The surface covered by this binder, a nanobody, consists of several strands and adjoining loops of a cupin domain-containing protein from Sporomusa. It mixes nonpolar side chains with charged and polar groups. All structures and binding effects described here came from computation rather than measurement.

Target sequence: MSKCVKLDSLNWEQVRSGVCRKVVHGEGGTISLNKLAAGHEPKPHQHAHEQIAIILKGRTKFTVGNTVYELQENDIVVIPPNVVHFAEVIGDEDCYNLDVFVPRRGDYVETALGSEK

Starting nanobody sequence: QVQLQESGGGLVQAGGSLRLSCAASGSIEIIYAVDWDRQAPGKQRELVATIFISGYTRYADSVKGRFTISRDNAKNTVYLQMNSLKPEDTAVYYCNAWILTRDQELNHYWGQGTQVTVSS

Folding the sequences together gives this model.
Amino acid sequence: MSKCVKLDSLNWEQVRSGVCRKVVHGEGGTISLNKLAAGHEPKPHQHAHEQIAIILKGRTKFTVGNTVYELQENDIVVIPPNVVHFAEVIGDEDCYNLDVFVPRRGDYVETALGSEK
Amino acid sequence: QVQLQESGGGLVQAGGSLRLSCAASGSIEIIYAVDWDRQAPGKQRELVATIFISGYTRYADSVKGRFTISRDNAKNTVYLQMNSLKPEDTAVYYCNAWILTRDQELNHYWGQGTQVTVSS
Repeated sequence: MSKCVKLDSLNWEQVRSGVCRKVVHGEGGTISLNKLAAGHEPKPHQHAHEQIAIILKGRTKFTVGNTVYELQENDIVVIPPNVVHFAEVIGDEDCYNLDVFVPRRGDYVETALGSEK
Repeated sequence: QVQLQESGGGLVQAGGSLRLSCAASGSIEIIYAVDWDRQAPGKQRELVATIFISGYTRYADSVKGRFTISRDNAKNTVYLQMNSLKPEDTAVYYCNAWILTRDQELNHYWGQGTQVTVSS
């Protein structure tokens, strides 16, 4: 069954101070749009899912394992399964990045339409 | 196992300086980030400074221009140089760090804390 989701119609879910997201599930994967405030506290983490991240707006230093990438709009980083990673927002501008996870992140709750704030 | 050990705390007069050290030991593969936090009596713990594996640093507004975080990767040690100290800087200072061990476990470790007391 096909599905159409307009990200602007979804509420932001706060994950932690300075970090919000919107989640959409397919059968084989998950998309998460993230808003990272300038000055948010980065949290290193790892997971079994492969993650493909594209920077939609802003600039980051994106750590994957022991490698640090400087990323800006339209840059993509591919994060292998079980590799520690995190992003640091550079400058005063918020960063928006879109993550694709493969397989689906069943631990994420899909974001509801803007019926709640 | 990983341990963080703070040192360098003590009593100092207002306007003075101290350098705190946070030494990490144990089965360390990668240190991703090291924070200094502080907690004064009756107050919530607050982030003071961070240094990331990238070399990027951040500071709380209350300490900008007075405190400097730095690292010595050969010694697995992070420093907090605290200049122009004020009585309101009095607190227990904790280092904490995100560390990947050689067993590929990522954890957040905390030291025991070191007391800094700034007299007027």

Residues are numbered sequentially along each chain, not by an antibody convention. In the starting design, the nanobody's CDR1 loop lay against the target around G65 and F86, CDR2 around V68 and E88, and CDR3 around P44 and V84. All substitutions were made in the nanobody, each mutant being built on the best design so far.

## Mutant 1: I30K/Y32F

Relative to the starting design, I30K/Y32F was likely to be highly detrimental to binding. In CDR1, I30 had packed on target N66, while Y32 touched target P44, T63, G65, V84 and F86 and hydrogen-bonded to the G65 backbone. The mutant gave no reliable model of the complex. Losing the tyrosine hydroxyl or adding the lysine charge could have been responsible.

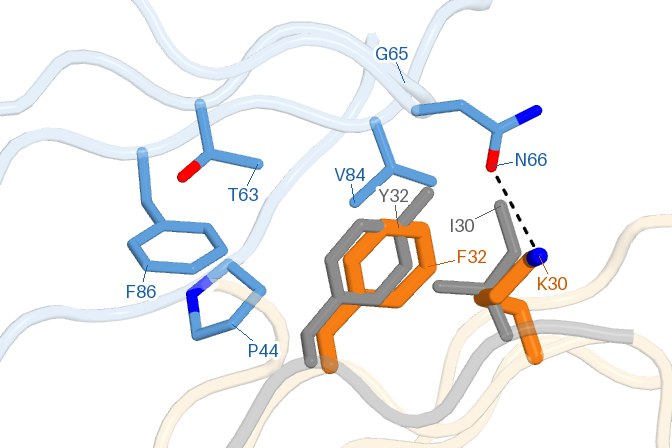
I30K/Y32F near target G65, N66 and F86, with old side chains in gray, new ones in orange and target residues in blue. In every panel, a dashed line is a polar contact in that particular model; only those that persist from model to model count as bonds in the text.

## Mutant 2: I53F/Q104E

Predicted binding with I53F/Q104E was about equivalent to that of the starting design. In CDR2, isoleucine 53 had rested on target T63, whereas phenylalanine lay against N66 and V68, apparently trading one contact patch for another. CDR3 residue 104 only grazed target Q46, with or without a charge.

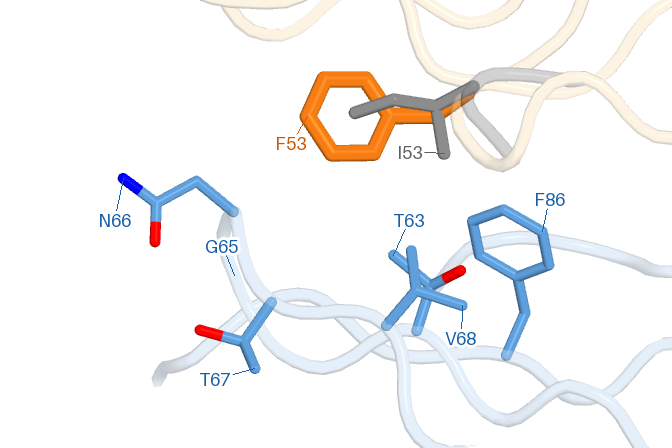
I53F beside target T63, N66 and V68.

## Mutant 3: I53L

With I53L, modelled binding stayed roughly level. Packing on target T63 gave way to glancing contacts with T63, G65 and N66, suggesting that the isoleucine's exact fit mattered little. The starting design was retained.

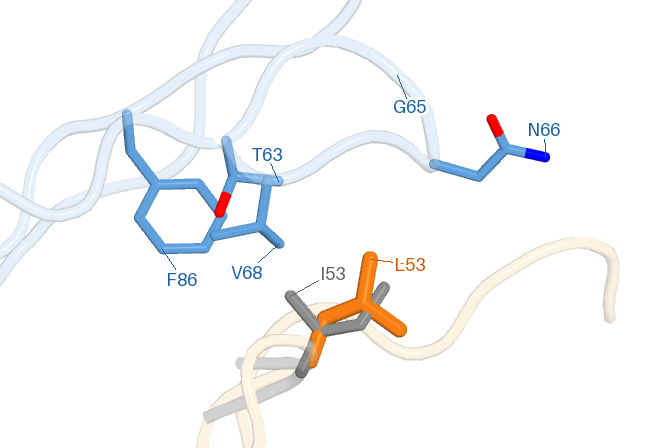
I53L beside target T63, G65 and N66.

## Mutant 4: Y32I/L100F

Y32I/L100F was predicted to harm binding severely, and its position on the target became uncertain. Isoleucine lacked the ring and hydroxyl that Y32 had offered the target around F86 and G65. In CDR3, phenylalanine added bulk where L100 had fitted against target V84. Either change could have disrupted the interface.

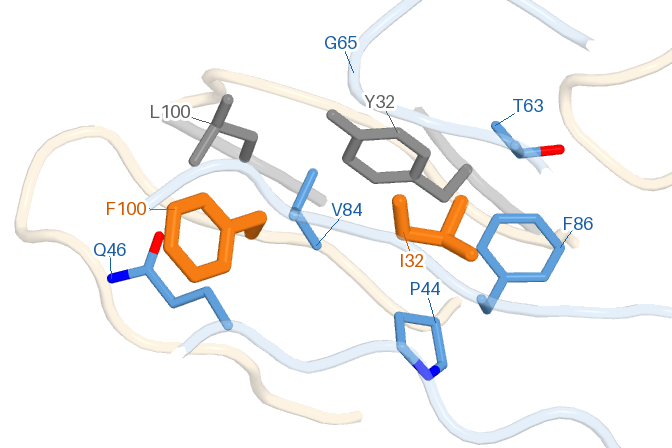
Y32I/L100F near target G65, V84 and F86.

## Mutant 5: I53L/Y56K

Against the starting design, I53L/Y56K was computed to be far weaker, with no dependable bound structure. Because I53L alone had been tolerated, the lysine in CDR2 was the likelier cause. Y56 had only brushed target E88, V89 and G91, however, and lysine might have been expected to suit the acidic E88. The contacts did not explain the loss.

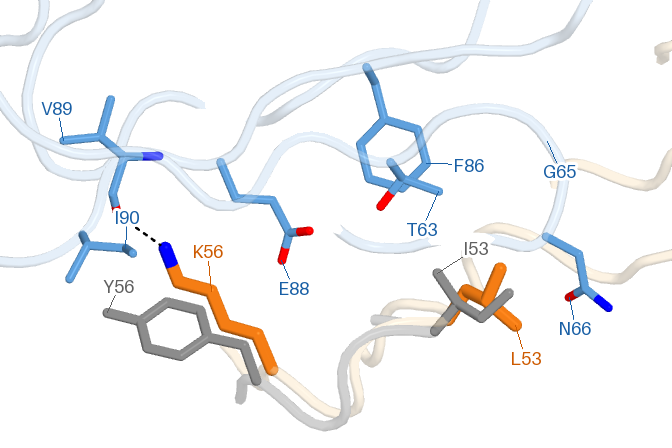
I53L/Y56K near target T63, E88 and V89.

## Mutant 6: L100I/L106V

Predicted binding dropped sharply with L100I/L106V. Both CDR3 leucines had packed on target V84, and L106 also reached P44 and H45. The replacements remained hydrophobic but branched closer to the backbone, and valine was shorter. Shape may therefore have mattered, although no trustworthy complex emerged to show how.

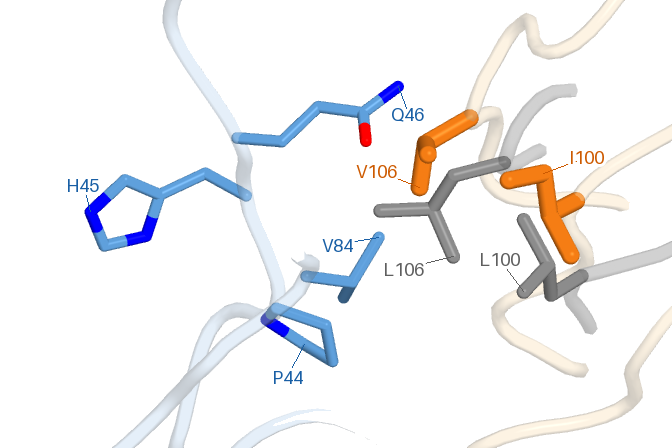
L100I/L106V near target P44, H45 and V84.

## Mutant 7: Y56F/L100P

Y56F/L100P was likely to be very unfavorable for binding, and it too could not be placed confidently. Y56F removed a hydroxyl from a residue on the fringe of target E88. L100P replaced the leucine on target V84 with a residue that restricts the backbone and may have distorted CDR3, but the two effects were not separated.

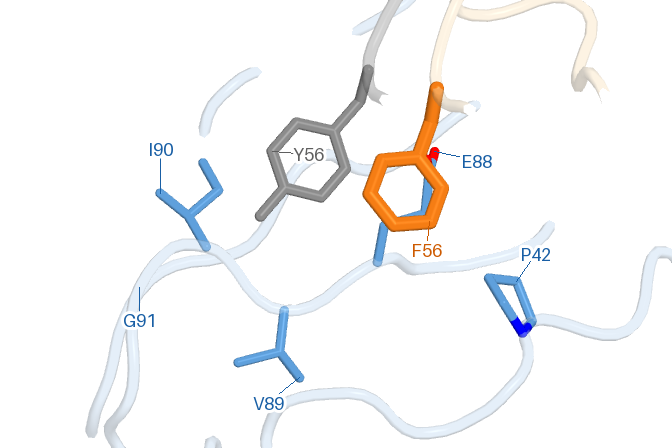
Y56F near target E88, V89 and G91.

## Mutant 8: D35P/R58M

Compared with the starting design, D35P/R58M was about equivalent in predicted binding and was not kept. Proline removed a negative charge close to target E41. In CDR2, methionine packed on E41 but gave up the arginine's hydrogen bonds to the target backbone at G39 and H40.

Elsewhere, nanobody Y56 settled against target E88, while I30 and I53 lost their packing on N66 and T63. Gains and losses may have cancelled.

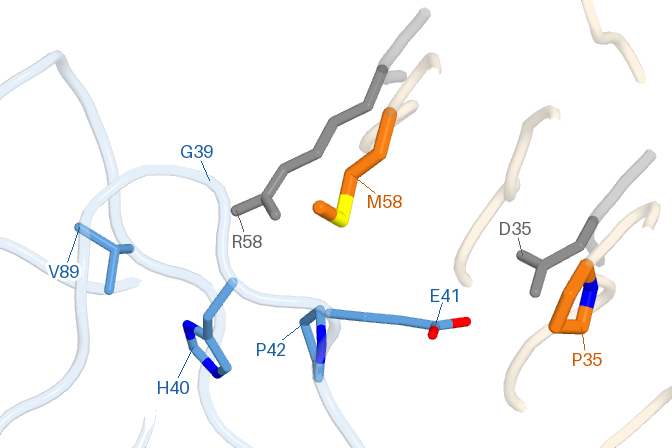
D35P/R58M near target G39, H40 and E41.

## Mutant 9: F52V/I53F

With F52V/I53F, predicted binding rose, making this the best design so far. In CDR2, F52 had packed on target P42 and E88, and the smaller valine met F86 and E88 instead. F53 kept the isoleucine's contact with target T63 and added N66 and V68, although nanobody R58 lost its bond to the target H40 backbone.

Since I53F had made little difference alongside Q104E, the benefit may have depended on how the two neighbors fitted together.

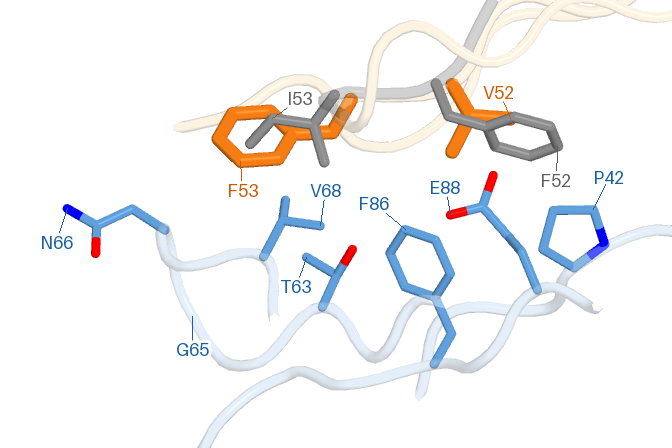
F52V/I53F among target P42, T63, V68, F86 and E88.

## Mutant 10: I30V/Y32G

Relative to the new best design, I30V/Y32G was expected to be strongly detrimental, and no reliable binding geometry was found. Valine shortened the side chain on target N66, while glycine removed the entire tyrosine side chain from the patch around G65 and F86. The latter was the more drastic change, but it was not tested alone.

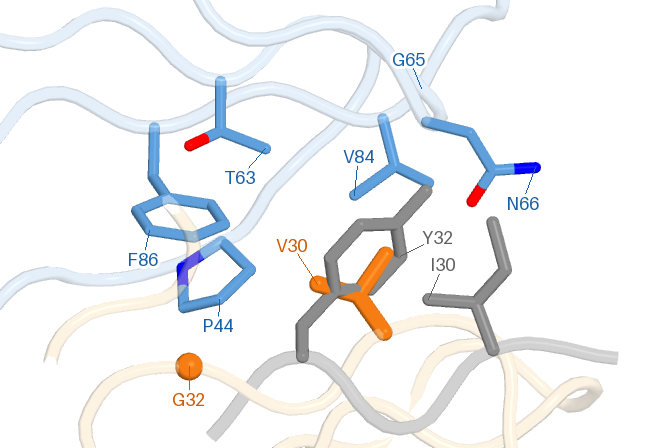
I30V/Y32G near target G65, N66 and F86.

## Mutant 11: A33I

A33I bound more strongly in the prediction than the best design so far and was carried forward. The CDR1 alanine had made no consistent contact, whereas isoleucine reached target P42, P44 and F86, and nanobody Y32 ceased to pack on P44. The added bulk probably helped by covering these three nonpolar rings.

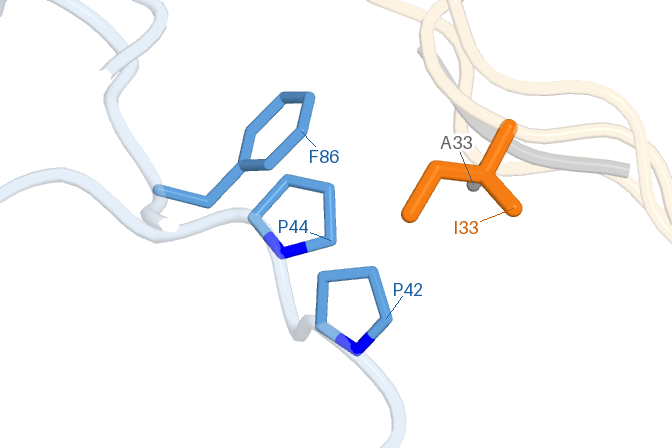
A33I against target P42, P44 and F86.

## Mutant 12: V52F/Y56T

Modelled binding rose with V52F/Y56T, which became the best design so far. The restored F52 exchanged valine's contact with target F86 for P42, while keeping E88. Where Y56 had merely skimmed target E88, threonine hydrogen-bonded to both K61 and E88, as a hydroxyl can by accepting one bond and donating another.

Nanobody R58 regained its packing on target G39 and its bond to H40. F53 left target T63, and a bond from the L106 backbone to target Q46 disappeared. Neither substitution could be credited alone.

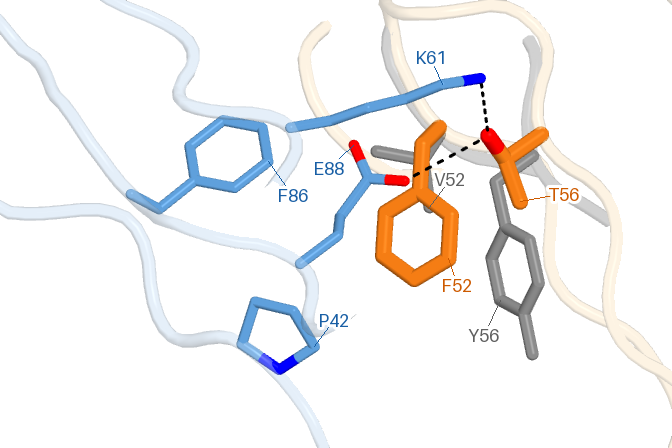
V52F/Y56T near target P42, K61 and E88.

## Mutant 13: F53L/L106F

F53L/L106F was likely to be detrimental to binding relative to the best design so far. Leucine 53 kept target N66 but lost V68. Phenylalanine 106 kept target P44 and V84 but traded H45 for Q46, and nanobody L100 lost its packing on V84. The larger ring may have displaced that leucine, though the reduced CDR2 contact could also have contributed.

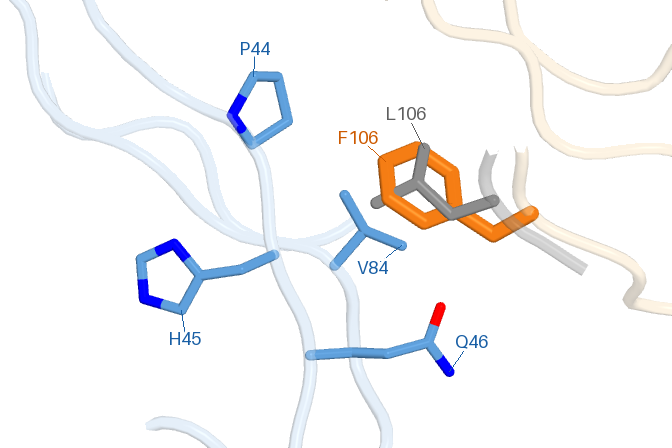
L106F beside target P44, H45, Q46 and V84.

## Mutant 14: S54E

Against the best design so far, S54E was predicted to be weaker. The CDR2 serine had packed on target V68 and hydrogen-bonded to E88. Glutamate kept V68 and formed a salt bridge with target K61, but it brought a negative charge close to E88, which also lost its bond to nanobody T56. Repulsion and the lost hydrogen bonds apparently outweighed the salt bridge.

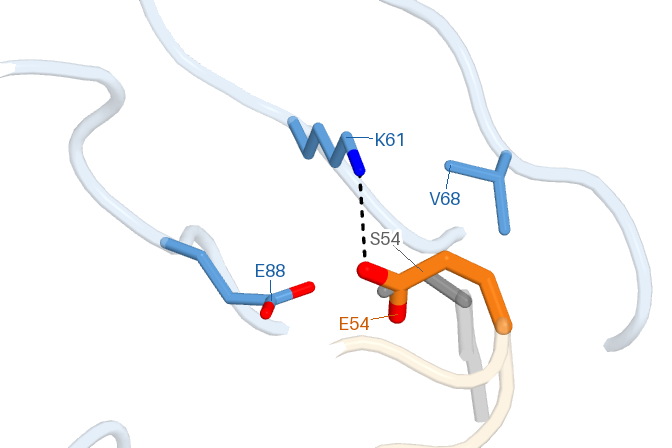
S54E among target K61, V68 and E88.

## Mutant 15: F53P/L106M

Computed binding fell steeply with F53P/L106M. Proline 53 touched target F86 in place of N66 and V68 and may have constrained CDR2. Methionine 106 retained target P44 and V84 but lost H45. New packing of nanobody S54 on target K61 and a bond from the Q104 backbone to target Q46 evidently did not compensate.

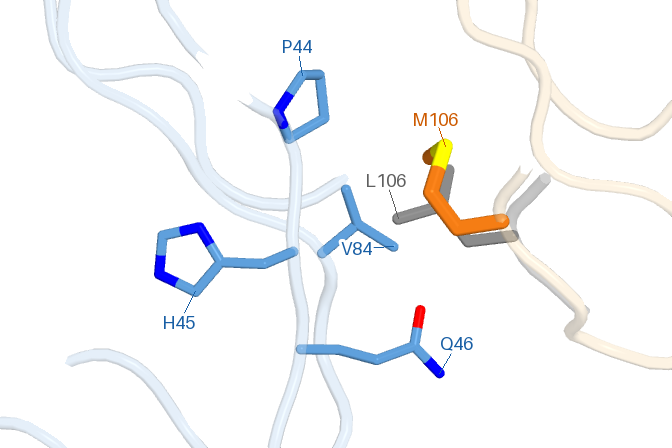
L106M beside target P44, H45 and V84.

## Mutant 16: I33A/F53I

I33A/F53I was likely to impair binding relative to the best design so far. Alanine 33 gave up the packing on target P42, P44 and F86, and isoleucine 53 met T63 and F86 instead of N66 and V68. Nanobody Y32 returned to target P44, and D35 again lay near the like-charged target E41. The loss agreed with the earlier benefit of A33I, although position 53 may have shared in it.

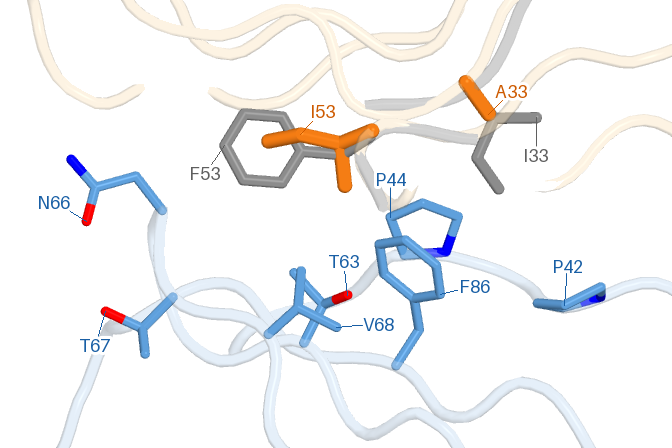
I33A/F53I near target P42, P44, T63, V68 and F86.

## What the target favors

The best design overall was mutant 12, which differed from the start by A33I/I53F/Y56T. It had a confidently modelled interface and was predicted to bind far better than the starting design.

Final nanobody sequence: QVQLQESGGGLVQAGGSLRLSCAASGSIEIIYIVDWDRQAPGKQRELVATIFFSGTTRYADSVKGRFTISRDNAKNTVYLQMNSLKPEDTAVYYCNAWILTRDQELNHYWGQGTQVTVSS

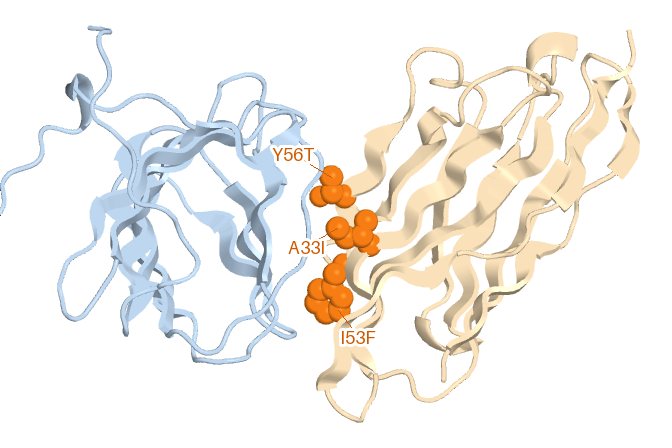
The final complex, with the target in pale blue, the nanobody in pale orange and side chains that differ from the start as orange spheres.

The predictions favored hydrophobic cover for target P42, P44, V84 and F86. The clearest gain came from isoleucine at nanobody position 33. Tyrosine 32, with its bond to the target G65 backbone, and leucines 100 and 106 appeared worth preserving: every mutant that altered them fared worse, though always with a second substitution present. Nanobody I30 on target N66, W98 on K43 and P44, and phenylalanines 52 and 53 on P42 and V68 completed the packing, with some latitude at the last two positions.

Near target K61 and E88, the predictions favored small, uncharged hydroxyl side chains, serine at nanobody position 54 and threonine at 56. R58 bonded to the target backbone at G39 and H40 but was replaceable in one pairing. The results argued against glutamate at 54 and, less directly, against lysine at 56 and proline at 53 or 100.